Designing a minibinder against a DUF1330 domain protein

The target is a DUF1330 domain-containing protein from Chitinophagaceae.

Target sequence: MEDYIINVGQIEDLQMINDIAGLDTIFQRAKRILVGGGIVALERQQRGGQADRFESFSTLEDLEVYRKNVYKYLSV

Starting binder: SSNMTLEELEKLARELREEIKRVKKEIRRLERKIRESGGGEREKAIEERRDRKAQLFMAKLQLARAERDIEEILAAQ

Modelled complex:
Amino acid sequence: MEDYIINVGQIEDLQMINDIAGLDTIFQRAKRILVGGGIVALERQQRGGQADRFESFSTLEDLEVYRKNVYKYLSV
Amino acid sequence: SSNMTLEELEKLARELREEIKRVKKEIRRLERKIRESGGGEREKAIEERRDRKAQLFMAKLQLARAERDIEEILAAQ
């Protein structure tokens, strides 16, 4: 089974601190991977080669719970 | 609508760093509780940890963006 990596927090993915559209794009991409039968992980790549892995998902239900919780913490 | 000033961004970054520290500590506490508890108490702790991990995700992304905005302002002086 192959994990698909979505890299978050790059300039192109988020255009501002509370970029709802950027977050929507990230979670829509994750949803498409899961619908296709894959497993998806959200990571932020850092210089030096180490990635900060936030969470991985194998079901739409788990992804949606995570998305809902993330959106609770939008601020500013 | 409006862009944040350097002062506002630096304050936000400091607040986010403190929030990340607190949330990481809370996650460690919840992980211990999950190992030591059962039944409904354990299930509640699992749900709380899930919420805290989502909070941490958002705080880390906000901090990374704020730090980039600060860097861009300073480079443009």

All structures and binding effects described here are computed predictions, not measurements.

1. The starting binder is the incumbent, the design to beat. This mutant puts phenylalanine in place of Lys60 and arginine in place of Gln62, both in the binder's second helix. Lys60 forms a salt bridge with target Asp52 and rests on Phe54, while Gln62 lies against target Ile17 and hydrogen-bonds to Asn18 and Ser75. Predicted binding is far worse than the incumbent's. No reliable complex emerges, so the contacts cannot explain the loss.

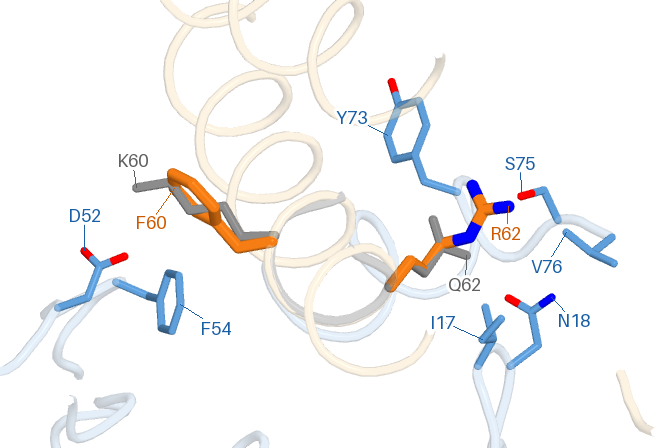
Phenylalanine 60 and arginine 62 overlaid on the incumbent's pose near target Asp52, Phe54, Ile17 and Asn18, with old side chains gray, new ones orange and target residues blue. Only one of the repeated predictions is pictured each time, with dashes for its possible hydrogen bonds; only those that persist from model to model count as bonds in the text.

2. Tyrosine replaces binder Met58, which sits among target Leu23, Val70, Tyr73 and Leu74, and valine replaces Arg68, which grazes target Leu14. Our model suggests that the pair severely hinders recognition. The binder finds no dependable position. A rigid, hydroxyl-bearing ring may fit poorly where flexible methionine lay, although the valine could also contribute.

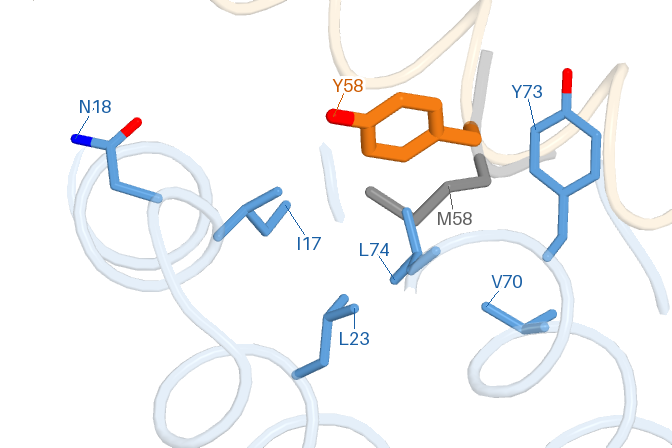
Tyrosine at binder position 58, with target Leu23, Val70, Tyr73 and Leu74.

3. Lysine takes the place of Leu12, a first-helix residue that brushes target Ile17, and phenylalanine that of Leu61, which contacts target Val8 and Leu14. Predicted affinity would seem to stay about where it was, and the incumbent stands. The ring now meets target Glu12, Asp19, Gly22, Leu23 and Ile26, while Lys12 just reaches Asp19. New hydrogen bonds from binder Gln62 and Arg65 may offset Asp51's loss of contact with target Tyr73.

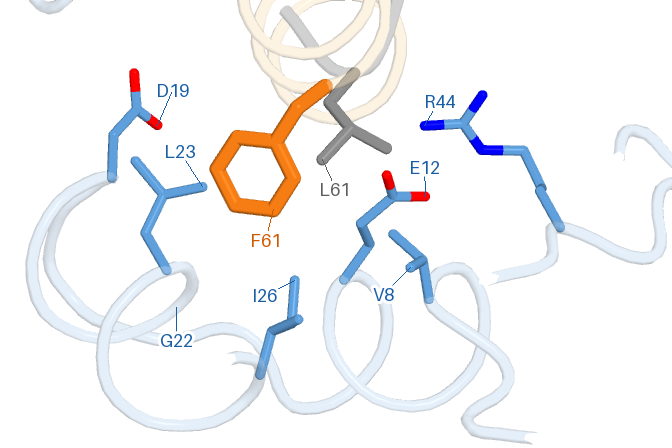
Phenylalanine at binder position 61, with target Glu12, Asp19, Gly22, Leu23 and Ile26.

4. This mutant has glutamine in place of Arg50, glycine in place of Ala54 and arginine in place of Gln62. Arg50 skims target Val65 and Asn69, Ala54 nestles against target Tyr66, Asn69 and Val70, and Gln62 touches target Ile17, Asn18 and Ser75. Once these are introduced, the binder is predicted to bind more tightly, and it becomes the incumbent with all three. Gln50 settles on target Val65, Gly54 makes only faint contact, and Arg62 hydrogen-bonds to the backbone of target Val76. Binder Lys53 gains packing against target Glu55 and Tyr66, though some contacts elsewhere lapse. Removing the methyl group at 54 may let the helix reseat, but no mutation can be credited alone.

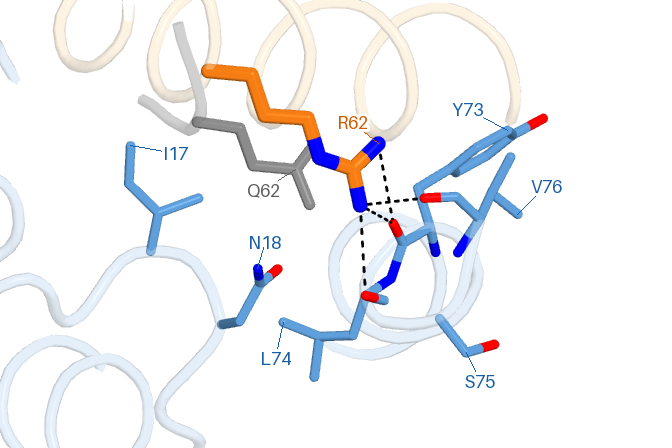
Arginine at binder position 62, with target Ile17, Asn18, Ser75 and Val76.

5. Alanine replaces Ser1, at the binder's tip and clear of the target, and glutamine replaces Glu71, which lightly touches target Arg47. Following these mutations, the target is expected to be bound about as well as by the incumbent, which stays. Neither new residue makes a lasting contact, suggesting that both positions are peripheral.

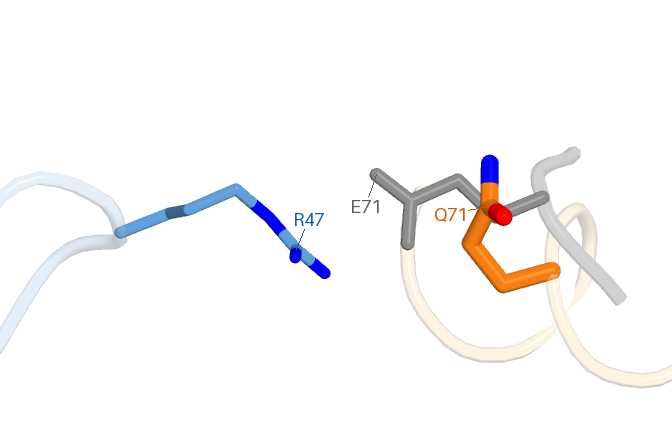
Glutamine at binder position 71, with target Arg47.

6. Arginine goes in place of Leu61, now lying against target Ile17 and Phe54, and tyrosine in place of Arg62, the partner of target Val76. The computed comparison puts this mutant far below the incumbent. It has no credible pose. Placing a charge among nonpolar groups is a plausible cost, as is giving up the backbone hydrogen bond.

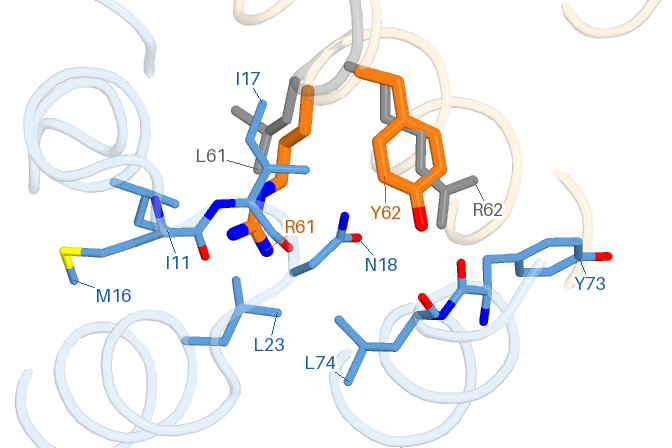
Arginine 61 and tyrosine 62 overlaid on the incumbent's pose near target Ile17, Asn18, Leu23 and Tyr73.

7. Asparagine replaces binder Asp51, which pairs with target Lys72 and both hydrogen-bonds to and rests on Tyr73. Tyrosine replaces Leu61, beside target Ile17 and Phe54. Our model suggests that recognition suffers greatly. No complex can be placed with confidence. Neutral asparagine cannot form the salt bridge. Phenylalanine was tolerated at 61, so any fault in the tyrosine may lie with its hydroxyl more than its ring.

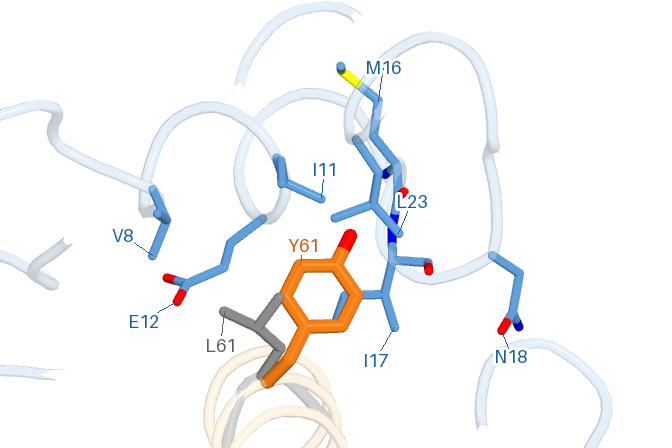
Tyrosine 61 overlaid on the incumbent's pose near target Val8, Ile17 and Leu23.

8. This mutant carries asparagine in place of both Leu30, a first-helix residue away from the target, and Gln50, which rests on target Val65. It also has tyrosine in place of Arg62, which bonds to target Val76. It would seem that predicted affinity ends up far lower. The pose is unresolved. Tyr62 has now appeared in two large losses, but asparagine favors helices poorly and could also unsettle the binder's fold.

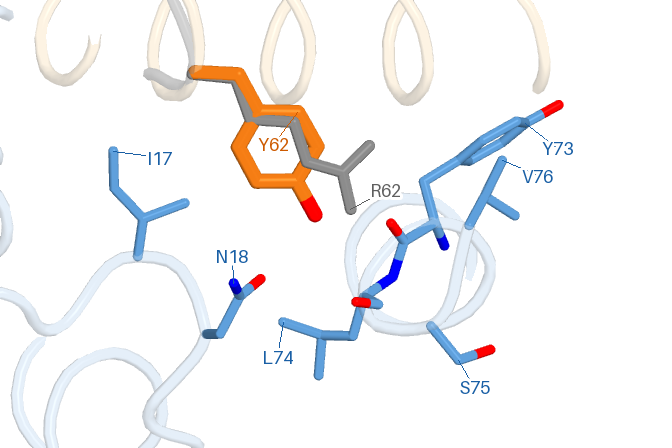
Tyrosine 62 overlaid on the incumbent's pose near target Asn18, Ser75 and Val76.

9. Arginine replaces binder Lys53, which forms a salt bridge with target Glu55 and lies along Tyr66. Glutamate replaces Arg65, which touches target Gln15 and Ile17 and hydrogen-bonds to the Gln15 backbone. With both introduced, the design becomes a much weaker binder in the model. No trustworthy pose remains. The bulkier head of arginine may fit badly at 53, or glutamate may be repelled by nearby target Asp19.

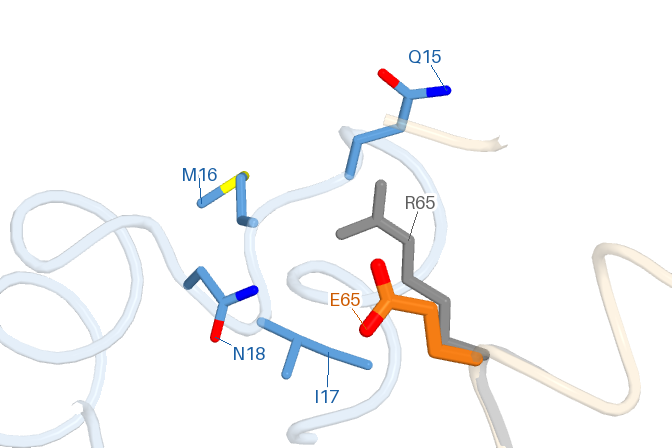
Glutamate 65 overlaid on the incumbent's pose near target Gln15, Met16, Ile17 and Asn18.

10. Leucine replaces Asp51, the partner of target Lys72 and Tyr73. Methionine replaces Leu61, next to target Ile17 and Phe54, and glycine replaces Glu71, at the fringe near target Arg47. The target is expected to be bound far worse than by the incumbent. The model offers no firm arrangement. Methionine is a conservative substitute, so the lost salt bridge or a helix loosened by glycine seems the likelier cause.

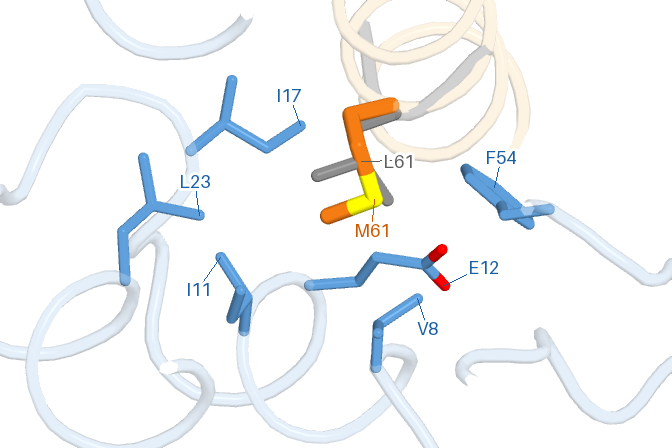
Methionine 61 overlaid on the incumbent's pose near target Val8, Ile17, Leu23 and Phe54.

11. Glutamate goes in place of Lys24, in the first helix and without a steady target contact. Phenylalanine goes in place of Lys60, which pairs with target Asp52 and rests on Phe54. Predicted binding is better than the incumbent's, and this mutant takes over with both mutations. Phe60 lies against target Arg44 and Phe54, while binder Phe57 and Met58 regain contact with target Leu42 and Leu23 respectively. Aromatic packing on this strand surface may outweigh an exposed salt bridge, though the two mutations are not separated. The gain comes despite like charges meeting: binder Glu24 near target Asp52, and binder Arg17 near target Arg47. Phe60 and Arg62 fared badly together in mutant 1, so their effect appears to depend on the surrounding sequence.

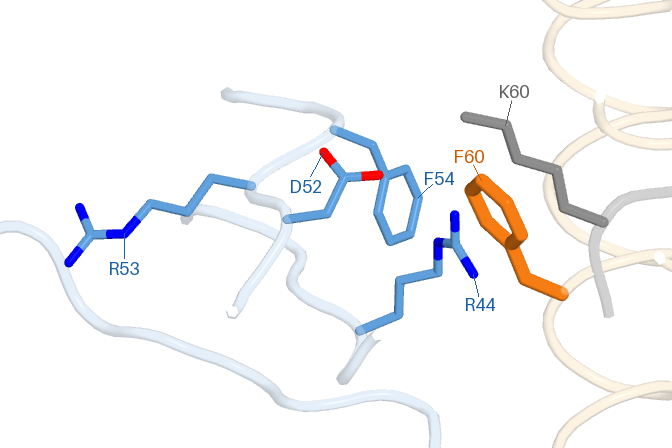
Phenylalanine at binder position 60, with target Arg44, Asp52 and Phe54.

12. Arginine replaces Gln55, which rests on target Tyr73. Histidine replaces Arg65, now touching target Leu14 and bonding to its backbone, and lysine replaces Arg68, which grazes the same leucine. Our model suggests little effect on recognition, and the incumbent remains. Arg55 keeps the tyrosine contact, His65 only brushes target Ile11, and Lys68 is free. The hydrogen bond from position 65 seems dispensable.

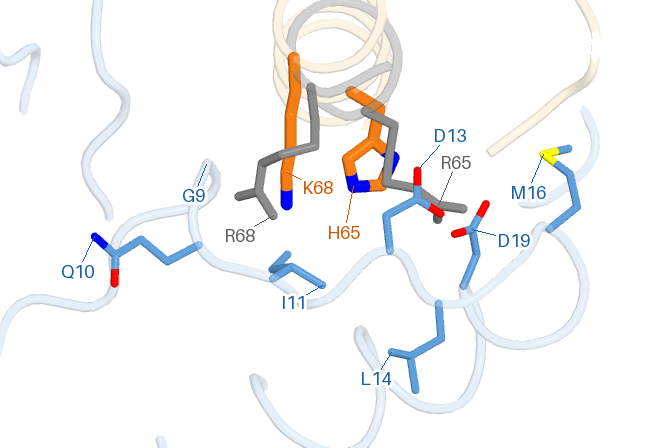
Histidine 65 and lysine 68 of the binder, with target Ile11, Leu14 and Met16.

13. Glutamate takes the place of Asp51, which holds target Lys72 and Tyr73, and glutamine that of Phe60, which covers target Arg44 and Phe54. Affinity would seem to fall sharply in the prediction. The binder shifts, leaving Glu51 without a steady partner and Gln60 hydrogen-bonded to target Asn69. Keeping the charge at 51 does not preserve the pose, perhaps because length matters there or because the ring at 60 is gone.

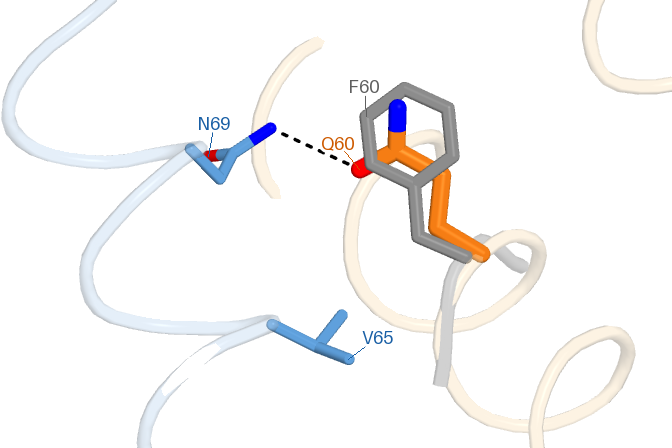
Glutamine 60 with target Val65 and Asn69, the earlier binder overlaid on the mutant's pose.

14. Lysine returns in place of Glu24, near target Asp52, and arginine replaces Asp51, beside target Lys72 and Tyr73. Leucine replaces Phe57, which is enclosed by target Val8, Leu23, Ile26, Phe27, Leu42, Phe54, Tyr66 and Val70. Once these are introduced, the binder is predicted to be far weaker. It has no convincing pose. Leucine probably underfills the hydrophobic pocket, and arginine would face a like charge in target Lys72. Either could suffice.

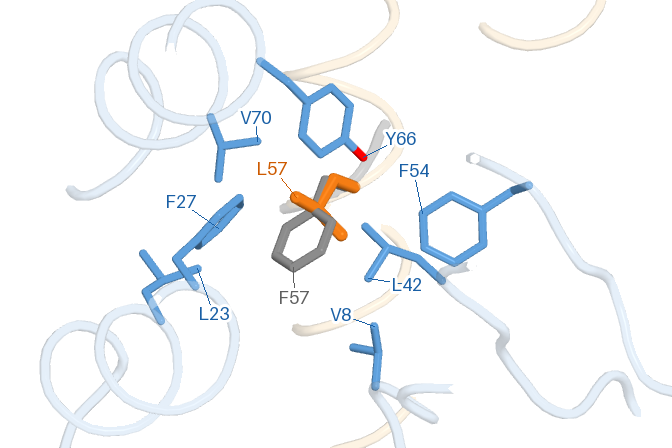
Leucine 57 overlaid on the incumbent's pose near target Leu23, Phe27, Leu42, Phe54 and Tyr66.

15. Isoleucine replaces binder Arg52, which hydrogen-bonds to target Tyr73. Glutamine replaces Gly54, which skims target Asn69, Val70 and Tyr73, and histidine replaces Arg65, on target Leu14. Following these mutations, the target is expected to be bound much less well. No stable placement is found. Mutant 12 tolerated both His65 and loss of the Arg52 hydrogen bond, so suspicion falls chiefly on glutamine crowding the target helix where only glycine or alanine has fitted.

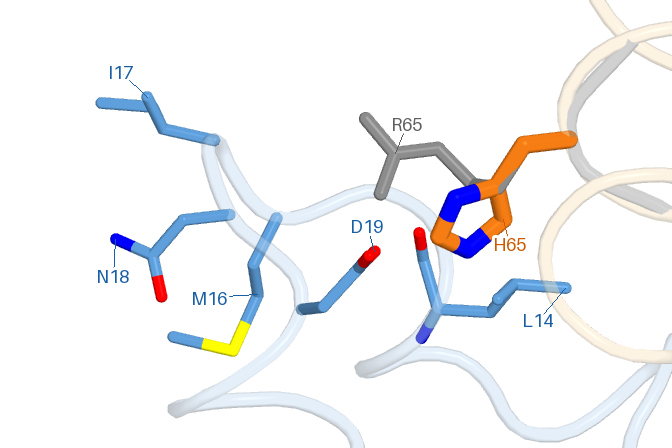
Histidine 65 overlaid on the incumbent's pose near target Leu14, Met16 and Asp19.

16. Leucine goes in place of Gln50, on target Val65, and methionine in place of Leu61, now against target Val8, Leu14 and Leu23. The computed comparison is about even, so the incumbent is kept. Leu50 still rests on target Val65, and Met61 meets target Asp19 and Leu23. New salt bridges, from binder Glu24 to target Arg44 and binder Arg62 to target Asp19, may balance lost contacts with target Tyr66 and Tyr73. This further suggests that methionine was not the trouble in mutant 10.

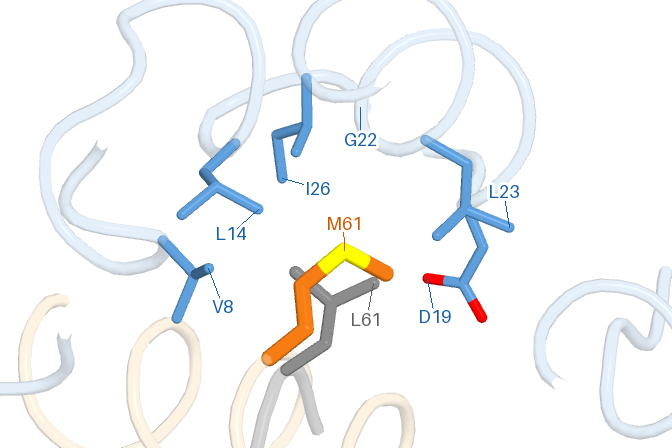
Methionine at binder position 61, with target Val8, Leu14, Asp19 and Leu23.

17. Methionine replaces Lys53, which pairs with target Glu55 and lies along Tyr66, and tyrosine replaces Phe60, on target Arg44 and Phe54. Our model suggests that the pair strongly hinders recognition. Met53 packs against target Phe54, Glu55 and Tyr66 but cannot form a salt bridge. Tyr60 keeps the old contacts, adds target Val8 and hydrogen-bonds to Arg44, while binder Phe57 loses target Phe54. The missing lysine charge or altered pocket packing may be responsible, but with new salt bridges from binder Glu24 and Arg49, the contacts do not readily explain so large a drop.

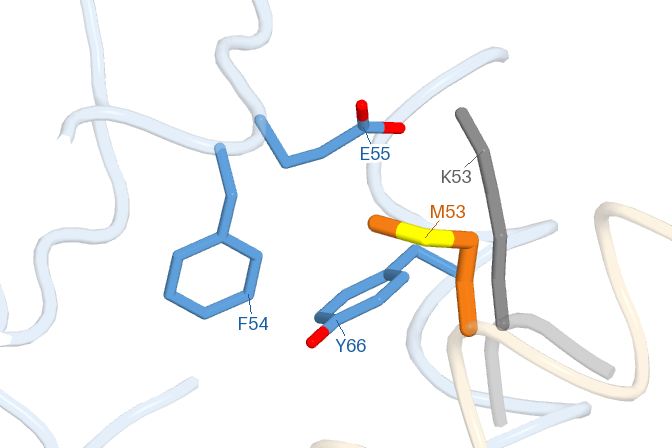
Methionine at binder position 53, with target Phe54, Glu55 and Tyr66.

18. Leucine replaces Arg65, which touches target Leu14 and bonds to its backbone, and tyrosine replaces Arg68, which only brushes that residue. Predicted affinity would seem to remain about where it was, and the incumbent stays. Leu65 keeps the packing against target Leu14, and Tyr68 rests on and hydrogen-bonds to target Gln15. This stretch of helix appears to accept varied side chains with little gain.

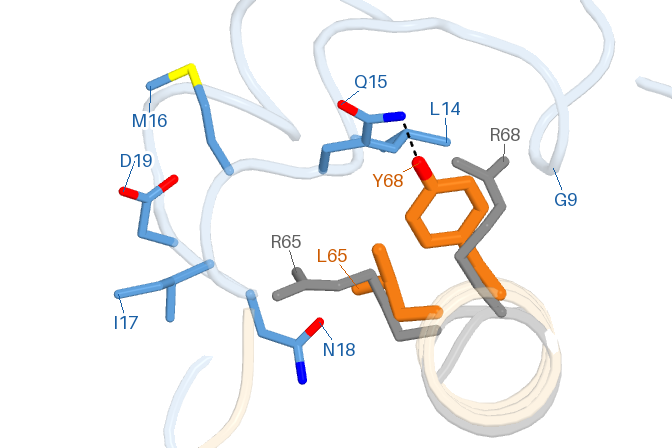
Leucine 65 and tyrosine 68 of the binder, with target Leu14 and Gln15.

The best design overall is mutant 11, which carries Glu24, Gln50, Gly54, Phe60 and Arg62. It has a confidently modelled interface and is predicted to bind far better than the starting binder.

Final binder: SSNMTLEELEKLARELREEIKRVEKEIRRLERKIRESGGGEREKAIEERQDRKGQLFMAFLRLARAERDIEEILAAQ

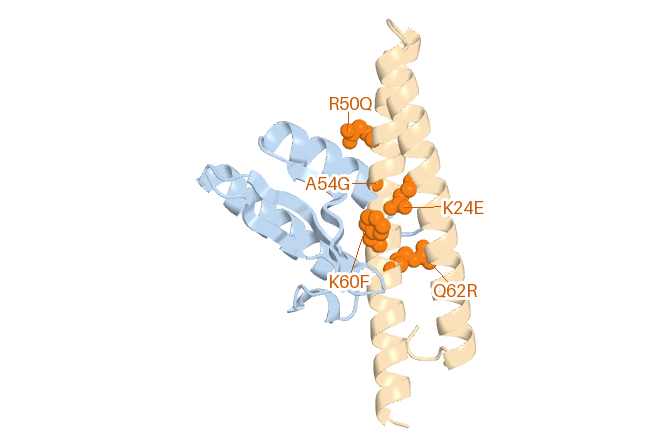
The whole final complex, with the target pale blue, the binder pale orange and side chains that differ from the start as orange spheres.

The predictions favor a binder that presents a hydrophobic face along its second helix, although every mutant combined changes and individual preferences are therefore inferred. Phe57 fills the central pocket, flanked by Met58 against target Leu23, Val70 and Tyr73, and by Phe60 against target Arg44 and Phe54. Position 61 suits a nonpolar residue, whether leucine, methionine or phenylalanine, and position 54 a very small one.

Around this core, the predictions favor Asp51 opposite target Lys72, Lys53 opposite target Glu55, and Arg62 reaching the backbone of target Val76. Every mutant that replaced Asp51 or Lys53 fared far worse, even when the charge was kept. Positions 50, 55, 65 and 68 allow more freedom.

The changes to avoid, on this computed evidence, are a smaller residue at 57, a bulky one at 54, arginine at 61, glutamine at 60, glutamate at 65, and tyrosine at 58, 60, 61 or 62. Extra hydrogen bonds and salt bridges at the rim do not by themselves signal a better design.